Researcher: The target is a DUF5615 domain-containing protein.

Target sequence: MKRRGVEAFSARDIGKLGLTDEEQIKVATKKQAIIFTHDVDFLRIAIHKQHPGIIYVHQQKLTIGECIRRLKAIAETKSLEEMRNRIIFL

Starting minibinder: QLPRYRARISLRLRRKGSTGEPRRRNILLLYPRGMSRREARERAADFQRRVIAEFSRDYEVESSLDVERIQ

Here is the predicted structure of the unmutated complex.
């Protein structure tokens, strides 16, 4: 259920998505927030930007509980600095 | 144009038994355009509750939730 709260962006809206994604990357960076996403097209944009860390999970690969356990493990093993510009594939 | 909501979950985490300063972590959630503020808040609160429950197994946890309308 909670993975729906971290929405993947549609590839169909790449132009508009690009502007919105850049703004969300800026907000995430300012707040030192890790970005949780199912959207591979978001990754395509993000690899050209400085970002605070991205966790990508293919839709429906993991349950919300599994995702949160993996988030906890990452929070325990990686500092905010180690996450900078890193993409983790779950 | 339909509104869109962003949630930020802030966590302050102190490992149980530790006397050090809490560590801070933030998670950003972006909801689809057209979802109501109420639904976005409900989903974010549920995600926050489950994150708190999982981290609380090993940490003393303080958390806040902020939901904001975005373009």
């Amino acid at each position: 259920m909670k993975r729906r709260g971290v929405e993947a962006f549609s590839a169909r809206d790449i132009g508009k998505l690009g502007l919105t994604d850049e703004e969300q990357i800026k907000v995430a960076t300012k707040k030192q927030a890790i970005i949780f996403t199912h959207d591979v097209d978001f990754l395509r944009i993000a690899i050209h930007k400085q970002h605070p860390g991205i966790i990508y999970v293919h839709q429906q690969k993991l349950t919300i509980g599994e995702c949160i356990r993996r988030l906890k493990a990452i929070a325990e093993t990686k500092s905010l600095e180690e996450m900078r510009n890193r993409i983790i594939f779950l | 144009q339909l509104p869109r909501y962003r949630a930020r979950i802030s966590l302050r985490l102190r490992r149980k038994g530790s006397t050090g300063e809490p560590r801070r972590r933030n998670i950003l959630l972006l909801y689809p355009r057209g979802m109501s503020r109420r639904e976005a808040r409900e989903r974010a609160a549920d995600f926050q509750r489950r994150v708190i429950a999982e981290f609380s197994r090993d940490y003393e946890v303080e958390s806040s939730l902020d939901v904001e309308r975005i373009q």

All structures and binding effects here are computed, not measured, and may be mistaken.

The first variant makes the binder changes R23I and Y59K. R23 only grazes target A75 and E76, while Y59 packs against E76 and hydrogen-bonds to it. What happens?

Modeller: It ties with the starting design by the score, so the start remains the reference. I23 has no stable contact, K59 forms a salt bridge with target E76, and the pose shifts. One polar link may simply replace another.

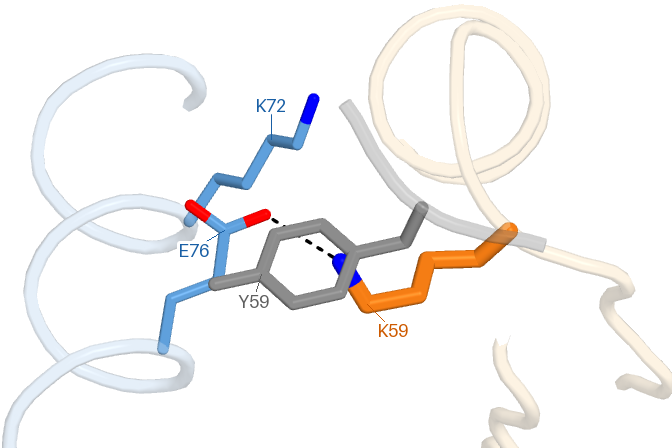
Y59K beside target K72 and E76, with the old side chain gray, the new one orange and target residues blue. Throughout, dashed lines are the polar contacts of just the one model drawn; the text counts only contacts that most of the models share.

Researcher: What about R23L with V51L? V51, on the binder's helix, rests against target I68.

Modeller: This variant is far superior by the score and becomes the reference. L23 just brushes target A75, but L51 reaches both I68 and L71, and binder F47 also gains L71. Fuller packing on this hydrophobic helix is a plausible cause, though the changes are not separated.

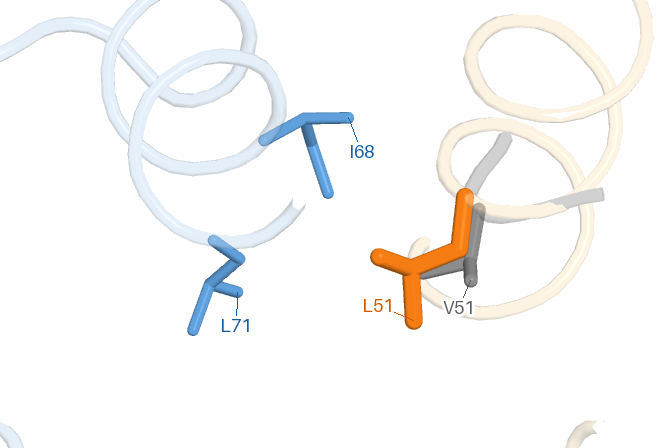
V51L with target I68 and L71.

Researcher: Next come R6Y and E54M. R6 hydrogen-bonds to target Q24 and packs on V27; E54 lies against I68 and K72, forming a salt bridge with the lysine.

Modeller: The result is far inferior by the score. Y6 keeps V27 and M54 packs on target I68, R69 and K72, but the hydrogen bond and salt bridge are gone. Nonpolar contact probably fails to replace them.

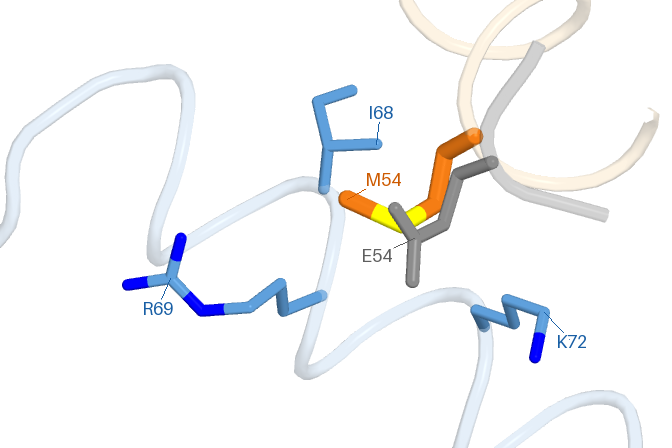
E54M with target I68, R69 and K72.

Researcher: And E54L with L30I? L30, on the binder's second strand, touches target Q24 and F42.

Modeller: That too is far inferior by the score. I30 makes backbone hydrogen bonds with target F36 and T37, while L54 packs as methionine did. Both variants give up the charge pairing with K72, suggesting that it matters, although each carries another change.

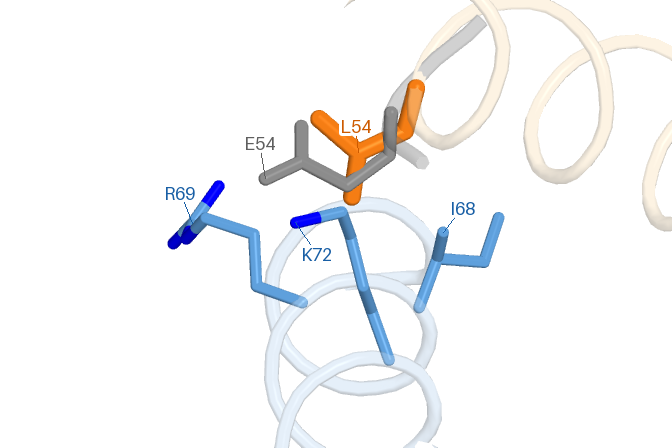
E54L with target I68, R69 and K72.

Researcher: How do G34L and F55L fare? G34 sits in a loop with no stable target contact, and F55 covers target K72 and A75.

Modeller: By the score, the variant is inferior. L34 makes no lasting contact, L55 keeps only K72, and binder L51 loses target L71. The smaller side chain may cover the helix less well, or the loop may need glycine's flexibility.

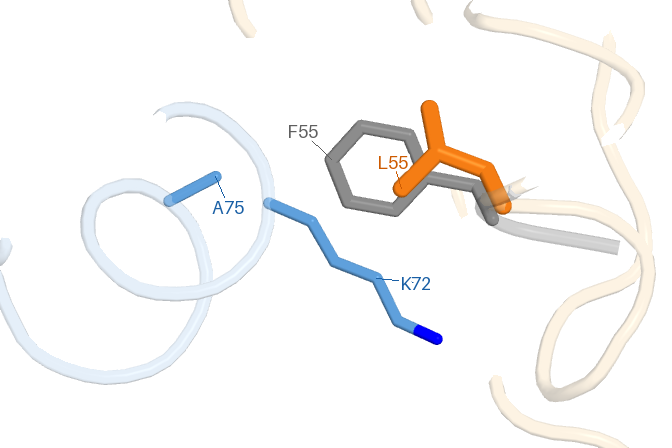
F55L with target K72 and A75.

Researcher: Consider P32M and M35Y, at binder loop positions that have no steady hold on the target.

Modeller: They come out inferior by the score. Neither new residue engages the target, yet the pose shifts, and binder R6 and R25 lose target V27 and A75. Direct contacts don't explain this; removing proline might loosen the loop.

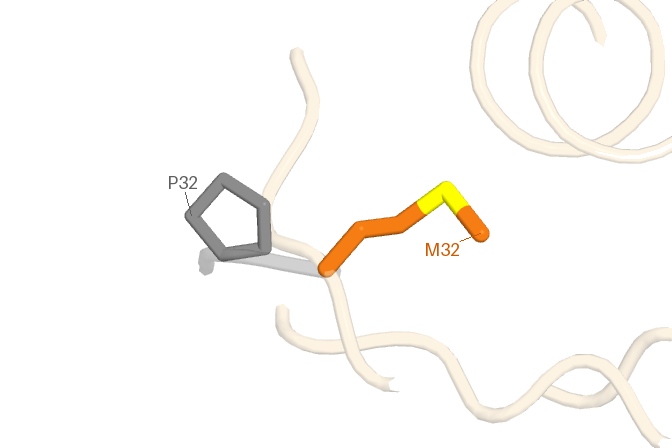
P32M, with the old binder laid onto the new pose and no target residue near enough to draw.

Researcher: What of N26L with L30K? N26 hydrogen-bonds to the backbone of target K31, packs on A33 and pairs backbones with I34. L30 lies against Q24 and F42.

Modeller: The pair is far superior by the score, giving a new reference. In a shifted pose, L26 packs on target Q24 and pairs with the backbones of I34 and F36. K30 forms salt bridges with D39 and D41 and a backbone hydrogen bond to H38, while binder R6 reaches target D21. The strand seems to settle into a better alignment, with positive side chains facing acids, but neither change can claim that alone.

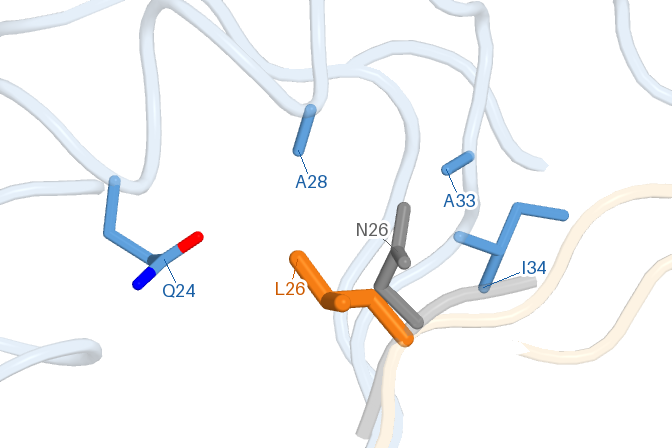
N26L with target Q24, A28, A33 and I34, the old binder laid onto the new pose.

Researcher: Suppose we make R6E and I70E. R6 now has that salt bridge to target D21 and a hydrogen bond to the L19 backbone. I70 only skims L17.

Modeller: The score rates this inferior. E6 has only faint contacts with target G18, L19 and Q24, and E70 still skims L17. Binder K30 gains target D21 but loses D41. An acid at position 6 probably suits this acidic neighbourhood poorly.

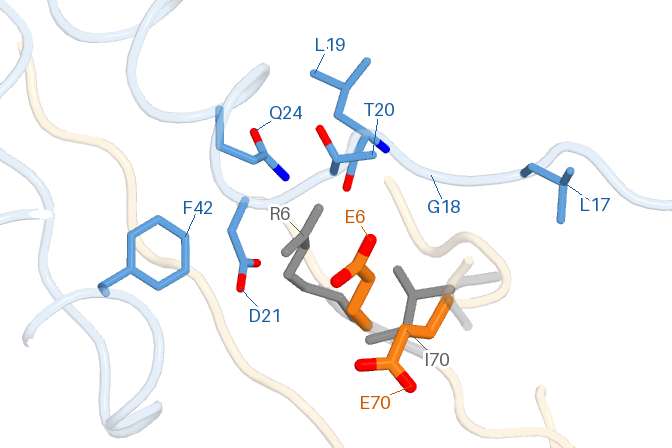
R6E and I70E with target L17, G18, L19, T20, D21, Q24 and F42.

Researcher: And R8N with F55D? R8 lightly touches target L19 and Q24; F55 now packs on L71 and K72.

Modeller: It falls far, ending inferior by the score. N8 just brushes Q24, and D55 hardly reaches K72 despite their opposite charges. Binder R15 also loses its salt bridge to target E76. A short, charged side chain likely cannot replace the ring's hydrophobic cover.

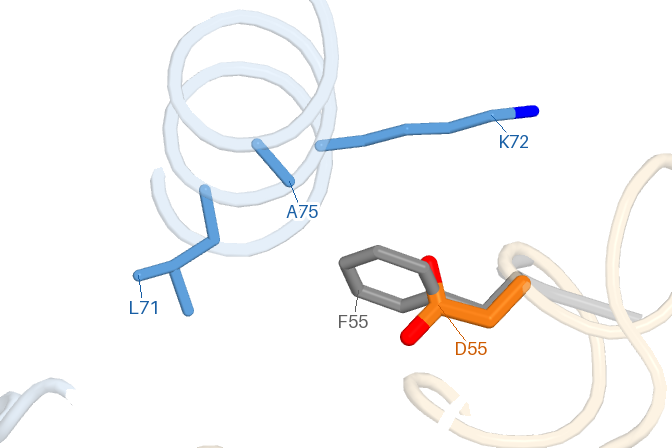
F55D with target L71, K72 and A75.

Researcher: Then take R6S and F55Y, replacing the residues that hold target L19 and D21, and L71 and K72, respectively.

Modeller: Again the variant is far inferior by the score. The pose moves, S6 hydrogen-bonds to target Q24 instead, and Y55 keeps only K72. Serine cannot pair charges with D21, and tyrosine's hydroxyl may fit poorly near L71. Either could be responsible.

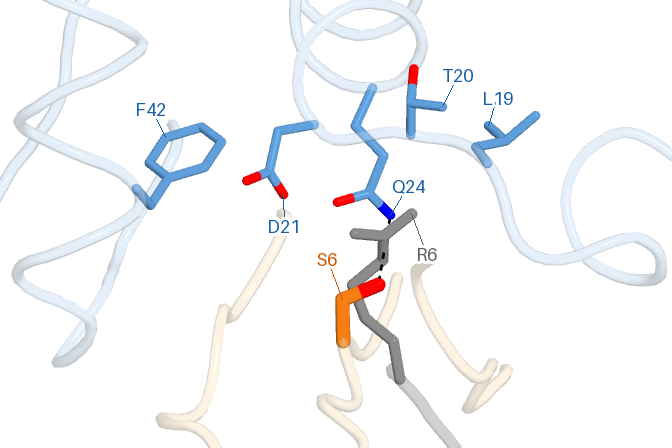
R6S with target L19, T20, D21, Q24 and F42.

Researcher: What do R8Y and K30M do? R8 has only glancing contacts, whereas K30 engages target H38, D39 and D41.

Modeller: The score is about level, and the reference stays. In a shifted pose, Y8 packs on target K31 and A33, and M30 on Q24 and F42. Binder R4 takes over target D21 from R6. New contacts may offset the lost ones, so K30's salt bridges appear replaceable.

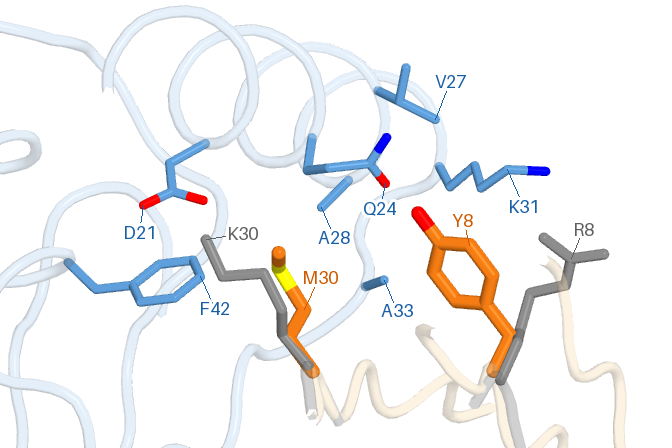
K30M and R8Y with target D21, Q24, V27, A28, K31, A33 and F42, the old binder laid onto the new pose.

Researcher: How about R6V with Q71W? R6 binds target L19 and D21 in the model, and Q71, at the binder's end, rests on L17.

Modeller: By the score, that is far inferior. V6 scarcely reaches target Q24, W71 finds no stable partner, and binder R69 loses its backbone pairing with target G18. The hold on this target loop seems to loosen from both sides.

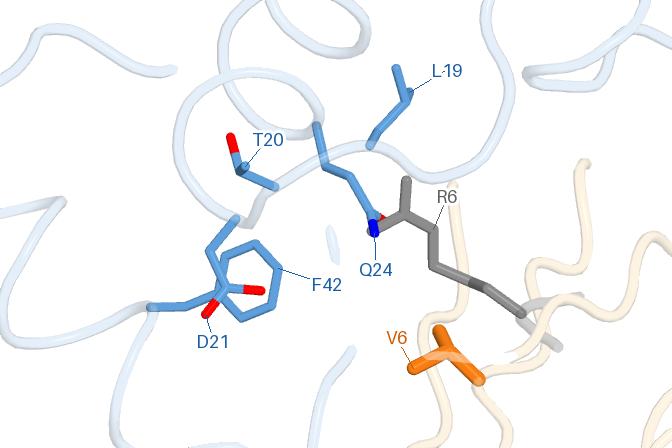
R6V with target L19, T20, D21, Q24 and F42.

Researcher: Now R25L and R50Q. R25 packs against target I34 and A75, while R50 is only marginally in touch with I64 and I68.

Modeller: The score hardly distinguishes this from the reference, which stays. L25 keeps I34, and Q50 remains peripheral. Neither arginine has a salt bridge to lose, which may explain the tolerance.

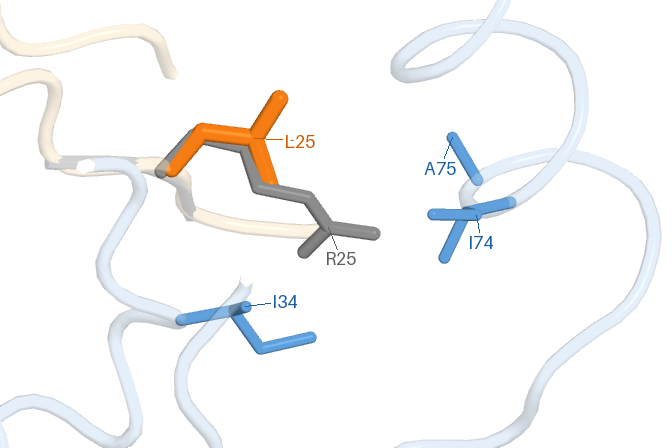
R25L with target I34, I74 and A75.

Researcher: And R50K with L51I? R50 sits at that same margin, and L51 in this reference packs on target I68.

Modeller: It is another tie by the score, so neither is kept. K50 stays marginal and I51 still meets I68. Both changes preserve the chemistry, which is probably enough here.

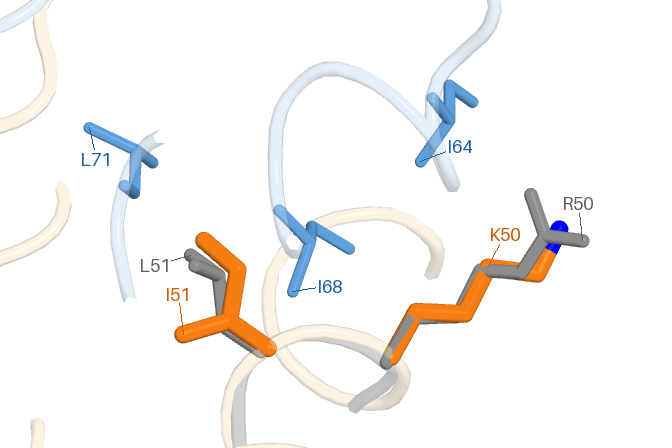
R50K and L51I with target I64, I68 and L71.

Researcher: What follows from R24I and I27M? R24 packs on target K31 and A33 and pairs backbones with I34. I27 lies on F36.

Modeller: The variant is neither superior nor inferior by the score, and the reference holds. I24 loses K31 but keeps A33 and the pairing, while M27 touches F36 and L71. Backbone bonding at position 24 may count for more than its side chain.

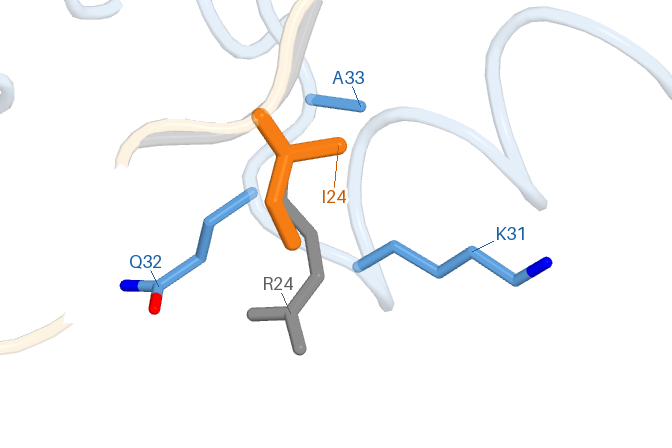
R24I with target K31, Q32 and A33.

Researcher: Take L26D with F47I. L26 packs on target Q24 and pairs with I34 and F36; F47 spans F36, I64 and I68.

Modeller: This proves inferior by the score. D26 keeps the pairing and trades Q24 for a salt bridge with target K31, while I47 retains only I64. The new charge pair apparently does not repay the lost packing.

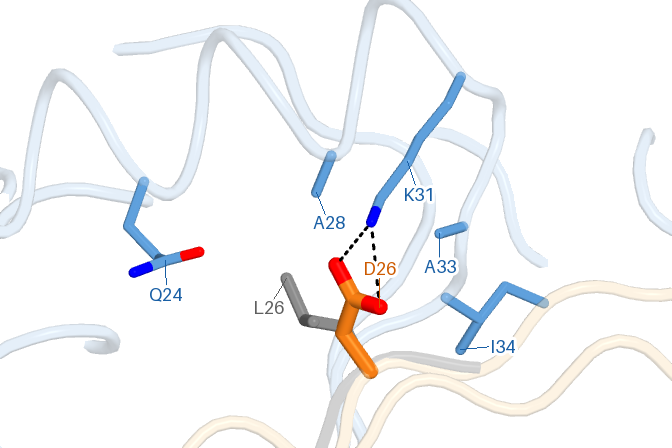
L26D with target Q24, A28, K31, A33 and I34.

Researcher: And F47Y with Y59H? F47 has those same hydrophobic partners, and Y59 leans on target K72.

Modeller: The score is essentially unchanged, so the reference stands. Y47 keeps target I64 and I68 but loses F36, and H59 has no steady contact. An aromatic ring at 47 may suffice, and position 59 looks dispensable.

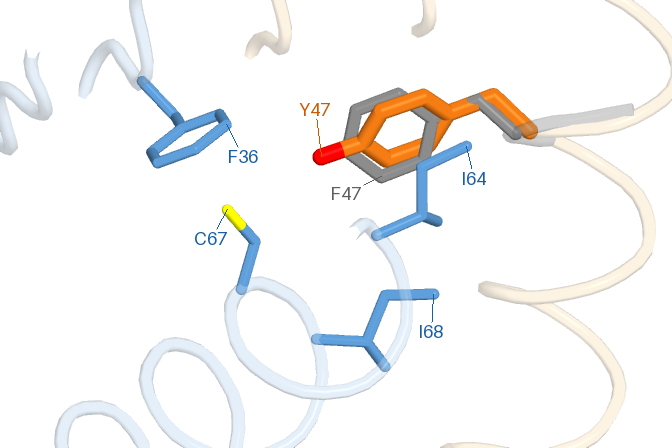
F47Y with target F36, I64, C67 and I68.

Researcher: Which design is best overall?

Modeller: The one carrying R23L, V51L, N26L and L30K. It is far superior to the start by the score, with a confidently predicted interface.

Final sequence: QLPRYRARISLRLRRKGSTGEPLRRLILLKYPRGMSRREARERAADFQRRLIAEFSRDYEVESSLDVERIQ

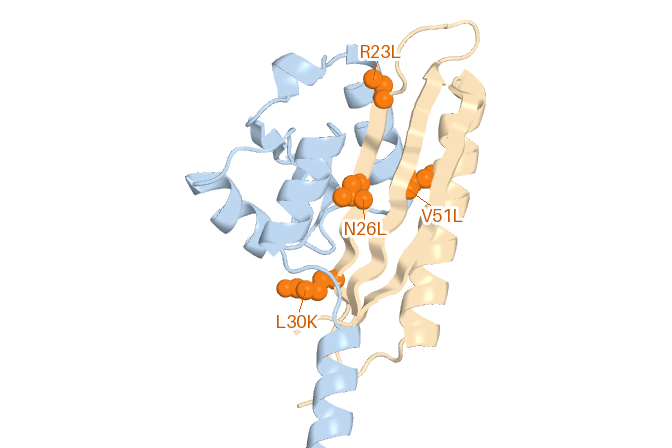
The whole final complex, with the target pale blue, the binder pale orange and side chains that differ from the start as orange spheres.

Researcher: What does this target want from a binder?

Modeller: The predictions favor a binder strand, positions 24 to 30, running along target I34 to H38 with backbone hydrogen bonds, and with leucines at 26 and 28 against target Q24. Beside it, the binder helix should cover target F36, I64, I68 and L71, using an aromatic at 47, leucine or isoleucine at 51 and phenylalanine at 55.

Around that core, they favor glutamate at 54 for target K72 and arginine at 6 for target D21. Lysine at 30 suits target D39 and D41, although methionine is tolerated alongside R8Y in another pose. Binder positions 50 and 59 are forgiving.

They argue against removing the charge at 54, reversing or removing it at 6, shrinking the rings at 47 and 55, or putting bulky residues in the binder loop at 32 to 35. Since every change comes with a partner, these preferences remain inferences.